Designing a minibinder against a Bacteroidota type I restriction enzyme R protein N-terminal domain-containing protein

This site asks a binder to cover aromatic and sulfur-containing side chains, spread over a helix and several strands, while also satisfying the charged and polar groups around them. The target is a type I restriction enzyme R protein N-terminal domain-containing protein from Bacteroidota, and the binder is a helical chain of 63 residues. All structures and binding outcomes here come from computation rather than experiment.

Target sequence: MITLNLPQYPIKVTKRDGRTVVFDELRRKYVALTPEEWVRQHFVHYLVTHKHYPPGLVANEISLMLNGTAKRCDTVVYDRQARPRVIVEYKAPHIEITQKVFAQISRYNMVLRVDYLIVSNGLQHYCCRMDYETNSCKFLPDIPEYGEIL

Starting binder: DEDPNETPEERPYRQMARIFGNLARDFAENAEEMARLFGAEAPRFARIFAGVAREFEELLRRR

Backbone model:
């Protein structure tokens, strides 16, 4: 797999029935290893181990309803009151970050109304802080520590 | 400034359009800061955010 712009770790990868699978620590199961899944697993590990996000408050593949249709959000981070505070959207490393990616995460945010939107292809990472009082957002130079998102 | 006839269903669309429209305008007004954050990609991201705002404006009109 491609080397990411994220810390490496002892990620659990194996083969099952000729398919490569990776262990998702949050969902406690093996899932198919794709380039996007590679990004997700590394990014989540980075949040937990380097940015101190509590693993019990980080959830992968969350279902939500958008205009009567079920959608799945890649990662949601919650505060201690179980309110969503961060959405993360992933792409495979070879995928350029485009309008489509930002539009997708923004549509999910019509439902969740979080304070931070993060987009990553594992090589480039973009984080903006939403301000609903002023109808603005600001891009941050780095991913915030968990304590900063409260 | 607020639309007094805005429905609860319309509000999220209008707010997202405003947020991203304001962001796209900030690129023009804060070009030096945006170049520091985005480098050579800053013009592309300005277009991205203007496009996102337009998408939400379109969704609002179709309501």
């Amino acid at each position: 797999m491609i080397t990411l712009n994220l810390p490496q770790y002892p990620i659990k990868v194996t083969k099952r029935d000729g398919r490569t699978v990776v262990f998702d620590e949050l969902r406690r199961k093996y899932v198919a290893l794709t380039p996007e899944e590679w990004v997700r697993q590394h990014f989540v590990h980075y949040l937990v181990t380097h940015k101190h996000y509590p693993p019990g408050l980080v959830a992968n593949e969350i279902s939500l309803m958008l205009n009567g249709t079920a959608k799945r959000c890649d990662t949601v981070v919650y505060d201690r009151q179980a309110r969503p505070r961060v959405i993360v959207e992933y792409k495979a490393p070879h995928i350029e970050i485009t309008q489509k990616v930002f539009a997708q995460i923004s549509r999910y945010n019509m439902v969740l109304r979080v304070d931070y939107l993060i987009v990553s292809n594992g090589l480039q990472h973009y984080c903006c802080r939403m301000d609903y009082e002023t109808n603005s957002c600001k891009f941050l130079p780095d991913i915030p520590e968990y304590g900063e998102i409260l | 400034d607020e639309d007094p006839n805005e429905t609860p269903e319309e509000r999220p669309y209008r707010q997202m359009a405003r947020i991203f429209g304001n962001l796209a305008r900030d690129f023009a007004e804060n070009a030096e800061e945006m170049a520091r954050l985005f480098g050579a990609e800053a013009p592309r991201f300005a277009r991205i955010f203007a496009g996102v705002a337009r998408e939400f404006e379109e969704l609002l009109r179709r309501r």

Each mutant is built on the template, the best design so far, and compared with it. Substitutions are always in the binder, and residues numbered above 63 belong to the target.

The first mutant carries P12->Q and F38->Y, and the predicted verdict is an impaired binder. In the template, P12 rests on target M110, and F38 on Y126 and F139. The mutant has no reliable pose, so its contacts cannot explain the decline.

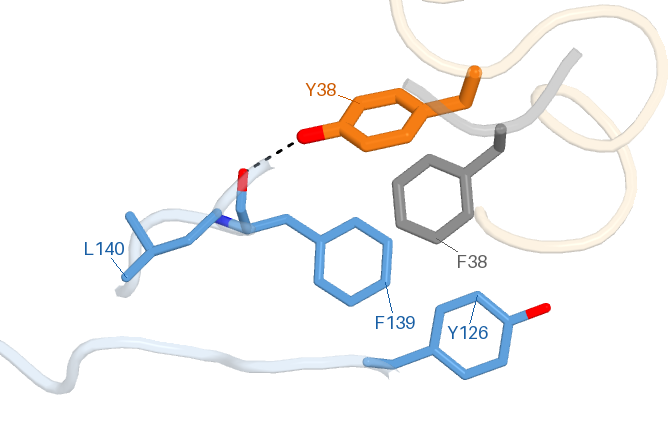
F38->Y beside target Y126, F139 and L140, with the old side chain gray, the new one orange and target residues blue. Each close-up shows one of several predicted models, with close polar atoms joined by dashes; only those that persist from model to model count as bonds in the text.

When I19->E and I48->V enter the template, predicted binding declines sharply. I19 lies against target M130, Y132 and N135 through C137, while I48 covers T98, Q99 and F102. The mutant cannot be placed with confidence, but burying a carboxylate in the largely nonpolar surroundings of I19 is plausibly costly.

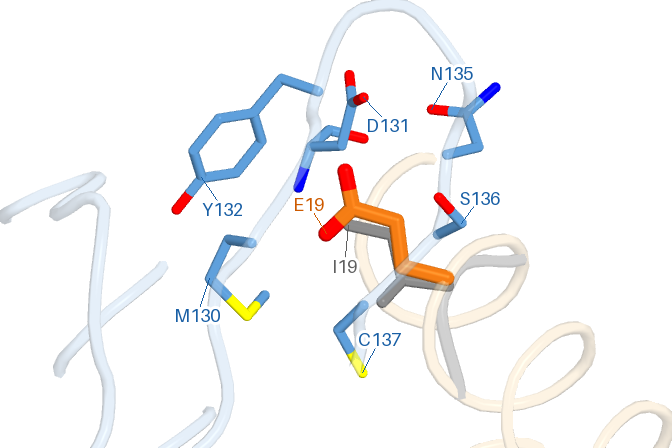
I19->E laid onto the template's pose, near target M130, Y132 and C137.

Predicted affinity for the F49->M and V52->L mutant goes far down. F49 spans target F102 and F139, and V52 fits against F102 and A103. No dependable pose emerges. Both replacements are hydrophobic, which suggests that shape matters at one or both positions.

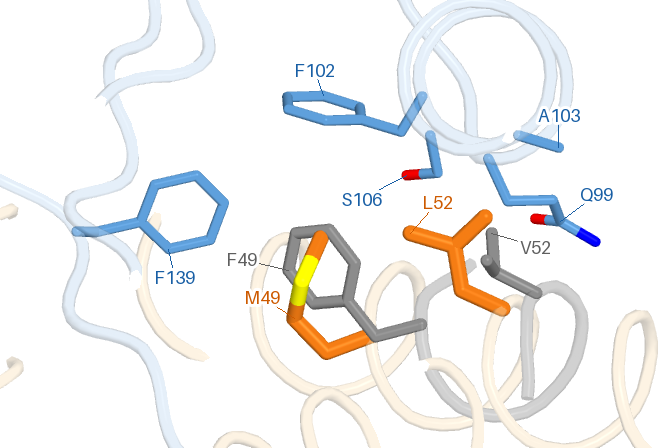
V52->L and F49->M with target F102, A103 and F139.

When I48->Y and V52->W are modeled, the complex is strongly destabilized. Both original side chains sit against the target helix bearing F102. Large rings may not fit there, though the mutant's placement is too uncertain to show this.

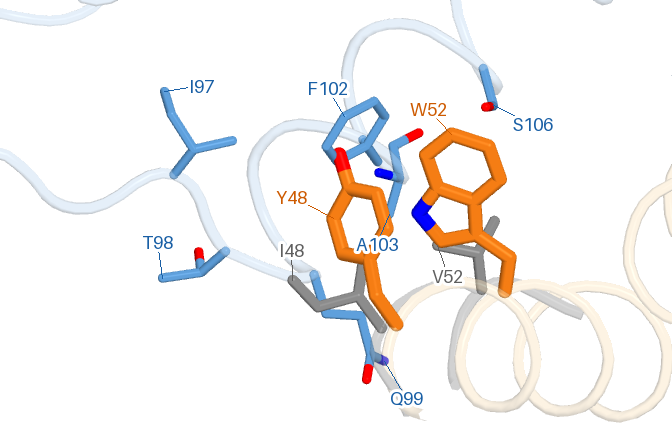
V52->W and I48->Y laid onto the template's pose, near target Q99, F102 and A103.

The F20->W and F38->Y mutant is predicted to bind the target far better. Where F20 touches only target S106, W20 hydrogen-bonds to it and reaches F102, C128 and C137. Y38 gives up Y126 but keeps F139 and bonds to its backbone. Binder F27 and F45 also gain contact with F139, while F45 leaves F102 and E41 no longer sits near the like-charged E96. An indole, with its broad face and NH donor, seems suited to a nonpolar patch beside a serine, although neither substitution is tested alone. This mutant becomes the template.

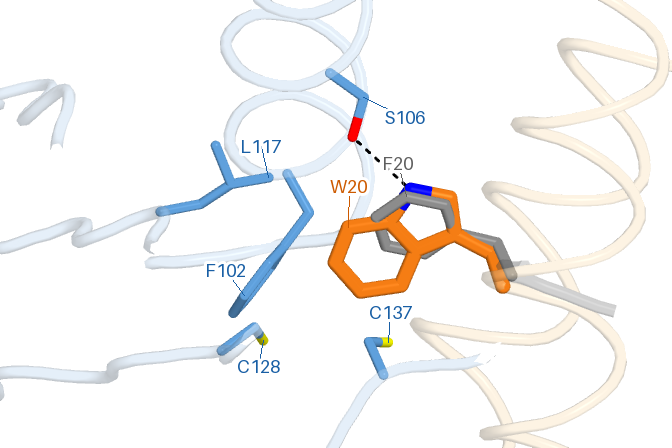
F20->W among target F102, S106, L117, C128 and C137.

N22->W with R44->W gives a binder expected to be much poorer than the template. The tryptophans find packing, W22 on target S136 and C137 and W44 on I97. That apparently cannot repay the loss of the R44 salt bridge to E96 and the hydrogen bonds to the N135 and I97 backbones.

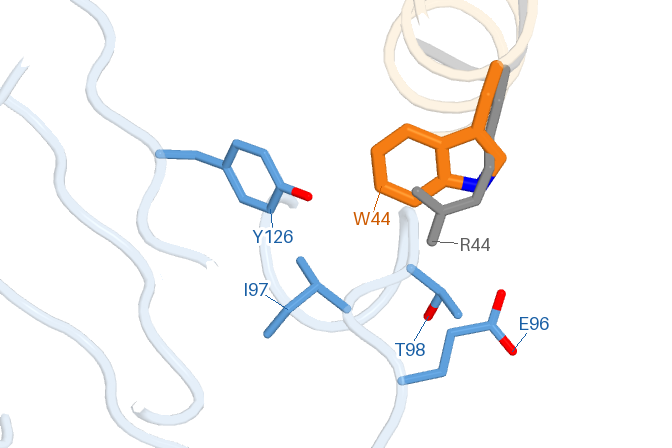
R44->W near target E96, I97, T98 and Y126.

For I48->R with R63->D, the computed verdict is a severely impaired binder. R48 loses the isoleucine's contact with target F102 and bonds to the I97 backbone, while binder R44 loses that same bond. The exchange seems to sacrifice nonpolar packing for no polar gain. R63 only grazes target N67, and D63 has no lasting contact.

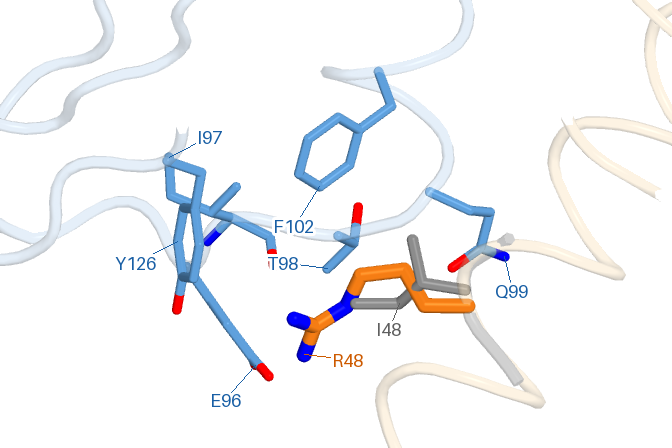
I48->R near target I97, T98, Q99 and F102.

With E6->L and A28->E introduced, predicted binding improves. Neither position, in a loop and the first helix respectively, touches the target steadily before or after. Binder W20 gains contact with target L117, but the contacts do not reveal how the substitutions help. Both are carried forward.

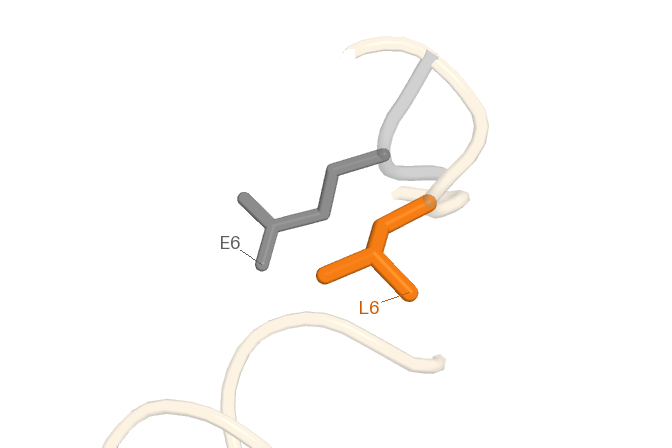
E6->L, with no target residue close enough to draw.

Predicted affinity for the I48->A and F56->Y mutant drops steeply. A48 keeps target Q99 but loses T98 and F102. Y56 stays on S106 and M110, trading packing on R107 for hydrogen bonds to S106 and the R107 backbone. Among other shifts, binder G51 loses its backbone bond to Q99. Lost packing may outweigh the new bonds.

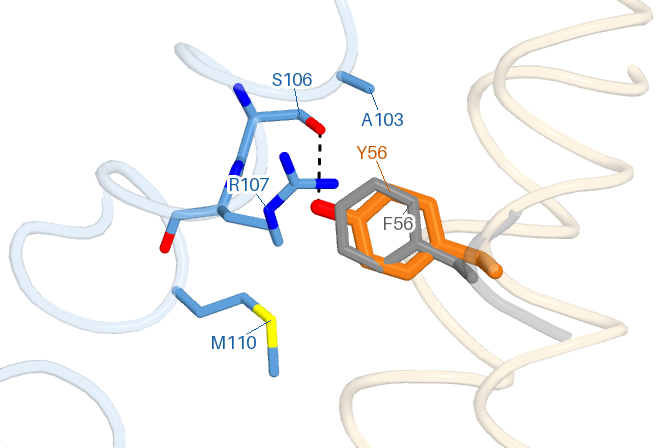
F56->Y beside target A103, S106, R107 and M110.

When L23->F and R44->H are modeled, the complex is about as stable as before. F23 extends the leucine's contact with target C137 to K138 and F139. H44, however, only brushes the arginine's partners E96 and I97, and binder Y38 loses its bond to F139. Gains and losses may cancel, and the template stays.

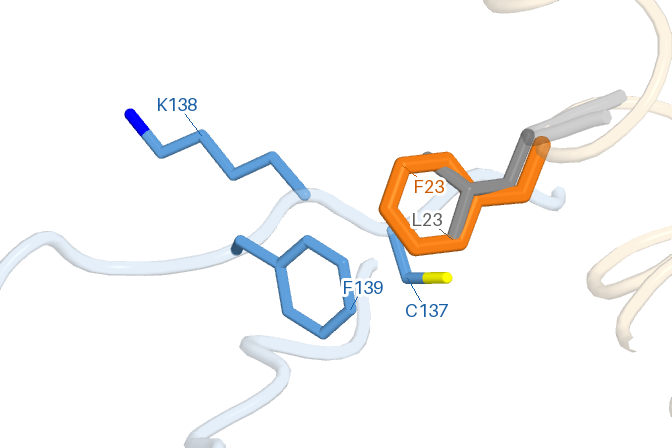
L23->F against target C137, K138 and F139.

The R44->A and I48->M mutant is predicted to bind worse. M48 keeps the isoleucine's partners, whereas A44 abandons target E96 and I97. The missing salt bridge and backbone bond are a plausible cause, though W20 also loses target L117 and G51 its bond to Q99.

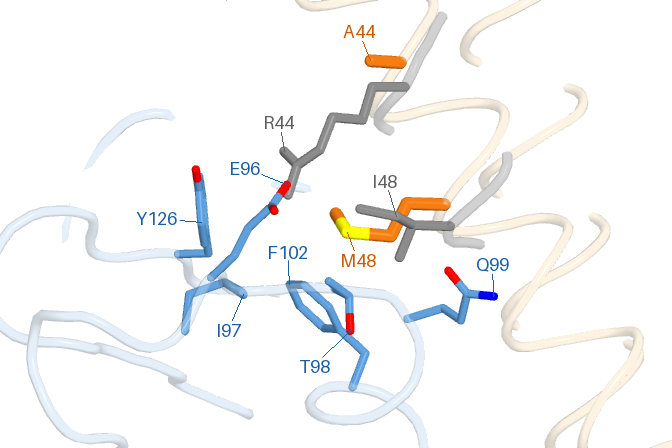
I48->M and R44->A near target E96, I97, Q99 and F102.

P12->L with Q15->R yields a much poorer binder than the template, by prediction. L12 rests on target M110 as the proline does. Q15 hydrogen-bonds to R113, N135 and the Y132 backbone, but R15 keeps only N135 and brings a positive charge close to R113. Repulsion probably contributes, alongside the loss of the bonds from binder G51 and E55 to Q99.

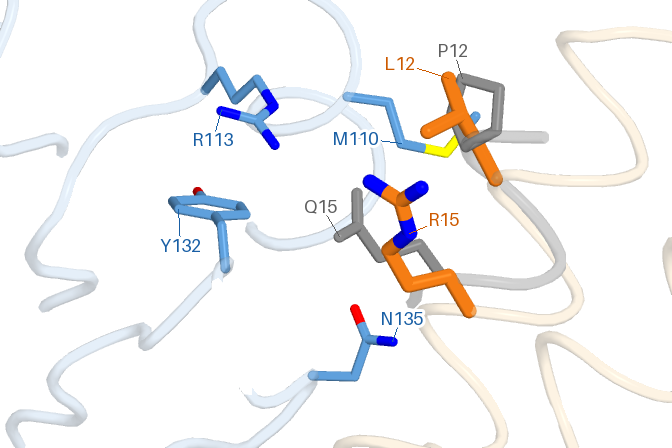
Q15->R and P12->L with target M110, R113, Y132 and N135.

For Y13->F with G51->P, the predicted verdict is a greatly impaired binder. No trustworthy pose results, so only chemistry can suggest why. Phenylalanine lacks the hydroxyl that Y13 can offer its partner, target N67. Proline may distort the third helix just where the G51 backbone bonds to Q99.

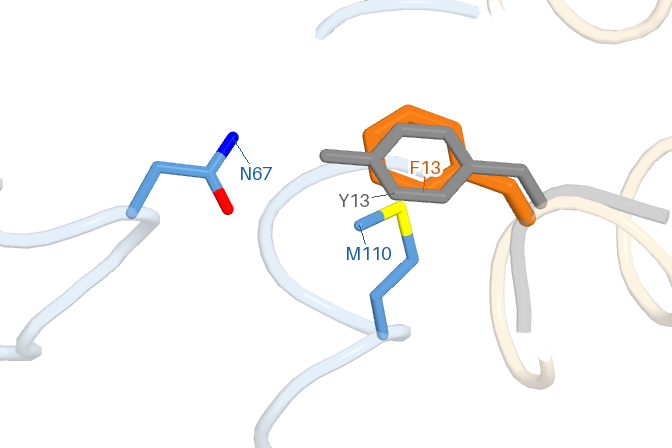
Y13->F near target N67 and M110.

When Q15->S and I19->R are introduced, predicted binding falls a long way, and the pose is again uncertain. Serine may be too short for the glutamine's hydrogen bonds. Arginine, like the earlier glutamate at position 19, would bring charge against target M130, Y132 and C137.

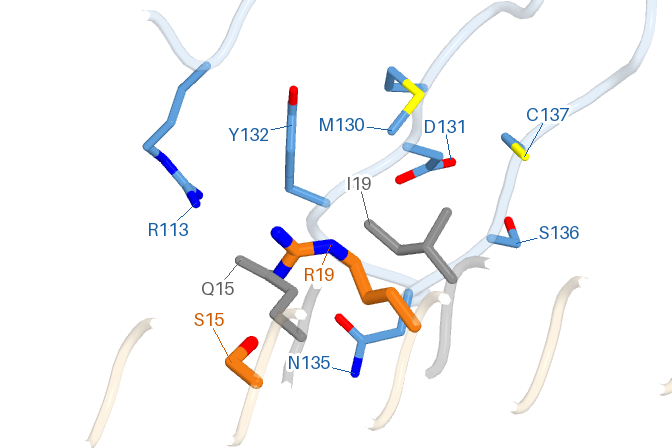
I19->R and Q15->S laid onto the template's pose, near target R113, M130, Y132 and C137.

Computed affinity for the P12->F and I48->A mutant goes down sharply. F12 adds target N109 to the proline's M110 contact, but A48 again loses T98 and F102. Binder E9 and M16 gain contacts, while Y13 loses its bond to N67 and W20 loses L117 and C137. Both alanine mutants at position 48 fare badly, which implicates the truncation without isolating it.

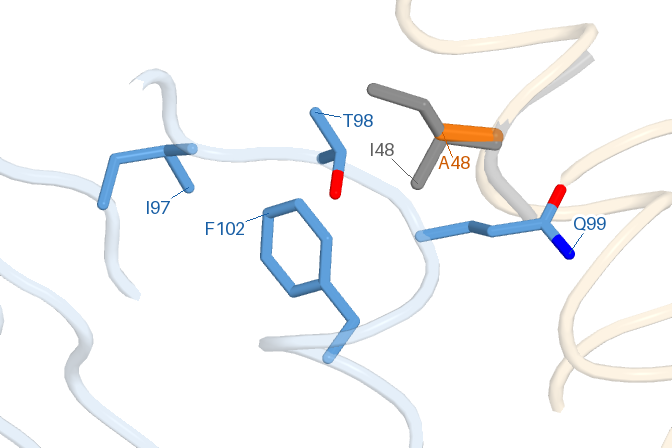
I48->A beside target I97, T98, Q99 and F102.

When Y38->R and F45->L are modeled, the complex is stabilized. R38, in the second helix, exchanges the bond to the target F139 backbone for bonds to Q124 and the H125 backbone, and lies against Y126 and F139. Arginine plausibly suits this spot because its long stem can cover rings while its tip donates hydrogen bonds. L45 keeps the phenylalanine's contacts with Y126 and F139, and binder L37 gains F139 and P141. Both substitutions are kept.

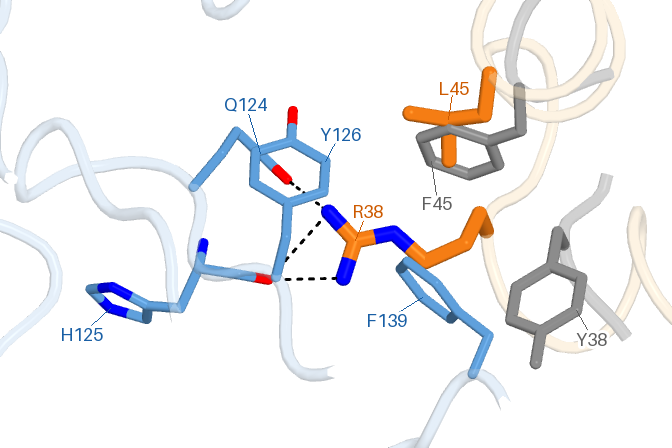
Y38->R and F45->L with target Q124, H125, Y126 and F139.

This last mutant is the best design overall, with a confidently modeled interface and far better predicted binding than the start. Its net substitutions are E6->L, F20->W, A28->E, F38->R and F45->L.

Final binder: DEDPNLTPEERPYRQMARIWGNLARDFEENAEEMARLRGAEAPRLARIFAGVAREFEELLRRR

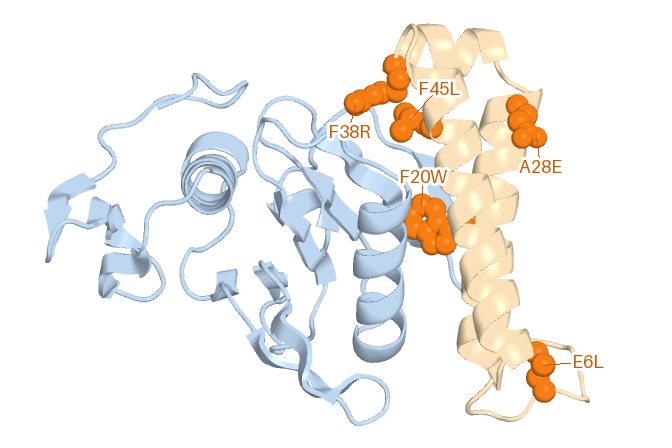
The final complex, with the target pale blue, the binder pale orange and side chains that differ from the start as orange spheres.

The predictions favor a closely fitted nonpolar center. On the binder, that means isoleucine at 19 against target M130 and Y132, tryptophan at 20 reaching F102 and S106, and I48, F49 and V52 around F102. Either leucine or phenylalanine at 45 covers Y126 and F139, and F56 covers M110. Around this center, they favor matched polar groups: Y13 for target N67, Q15 for R113, N22 for the N135 backbone, R38 for Q124 and H125, R44 for E96 and I97, and E55 with the G51 backbone for Q99.

Because the substitutions come in pairs, lessons about single positions remain inferences. With that caution, the predictions argue against charge at 19, a positive residue at 15, shortening or charging 48, extra bulk at 52, proline at 51, and giving up the R44 salt bridge without a gain elsewhere.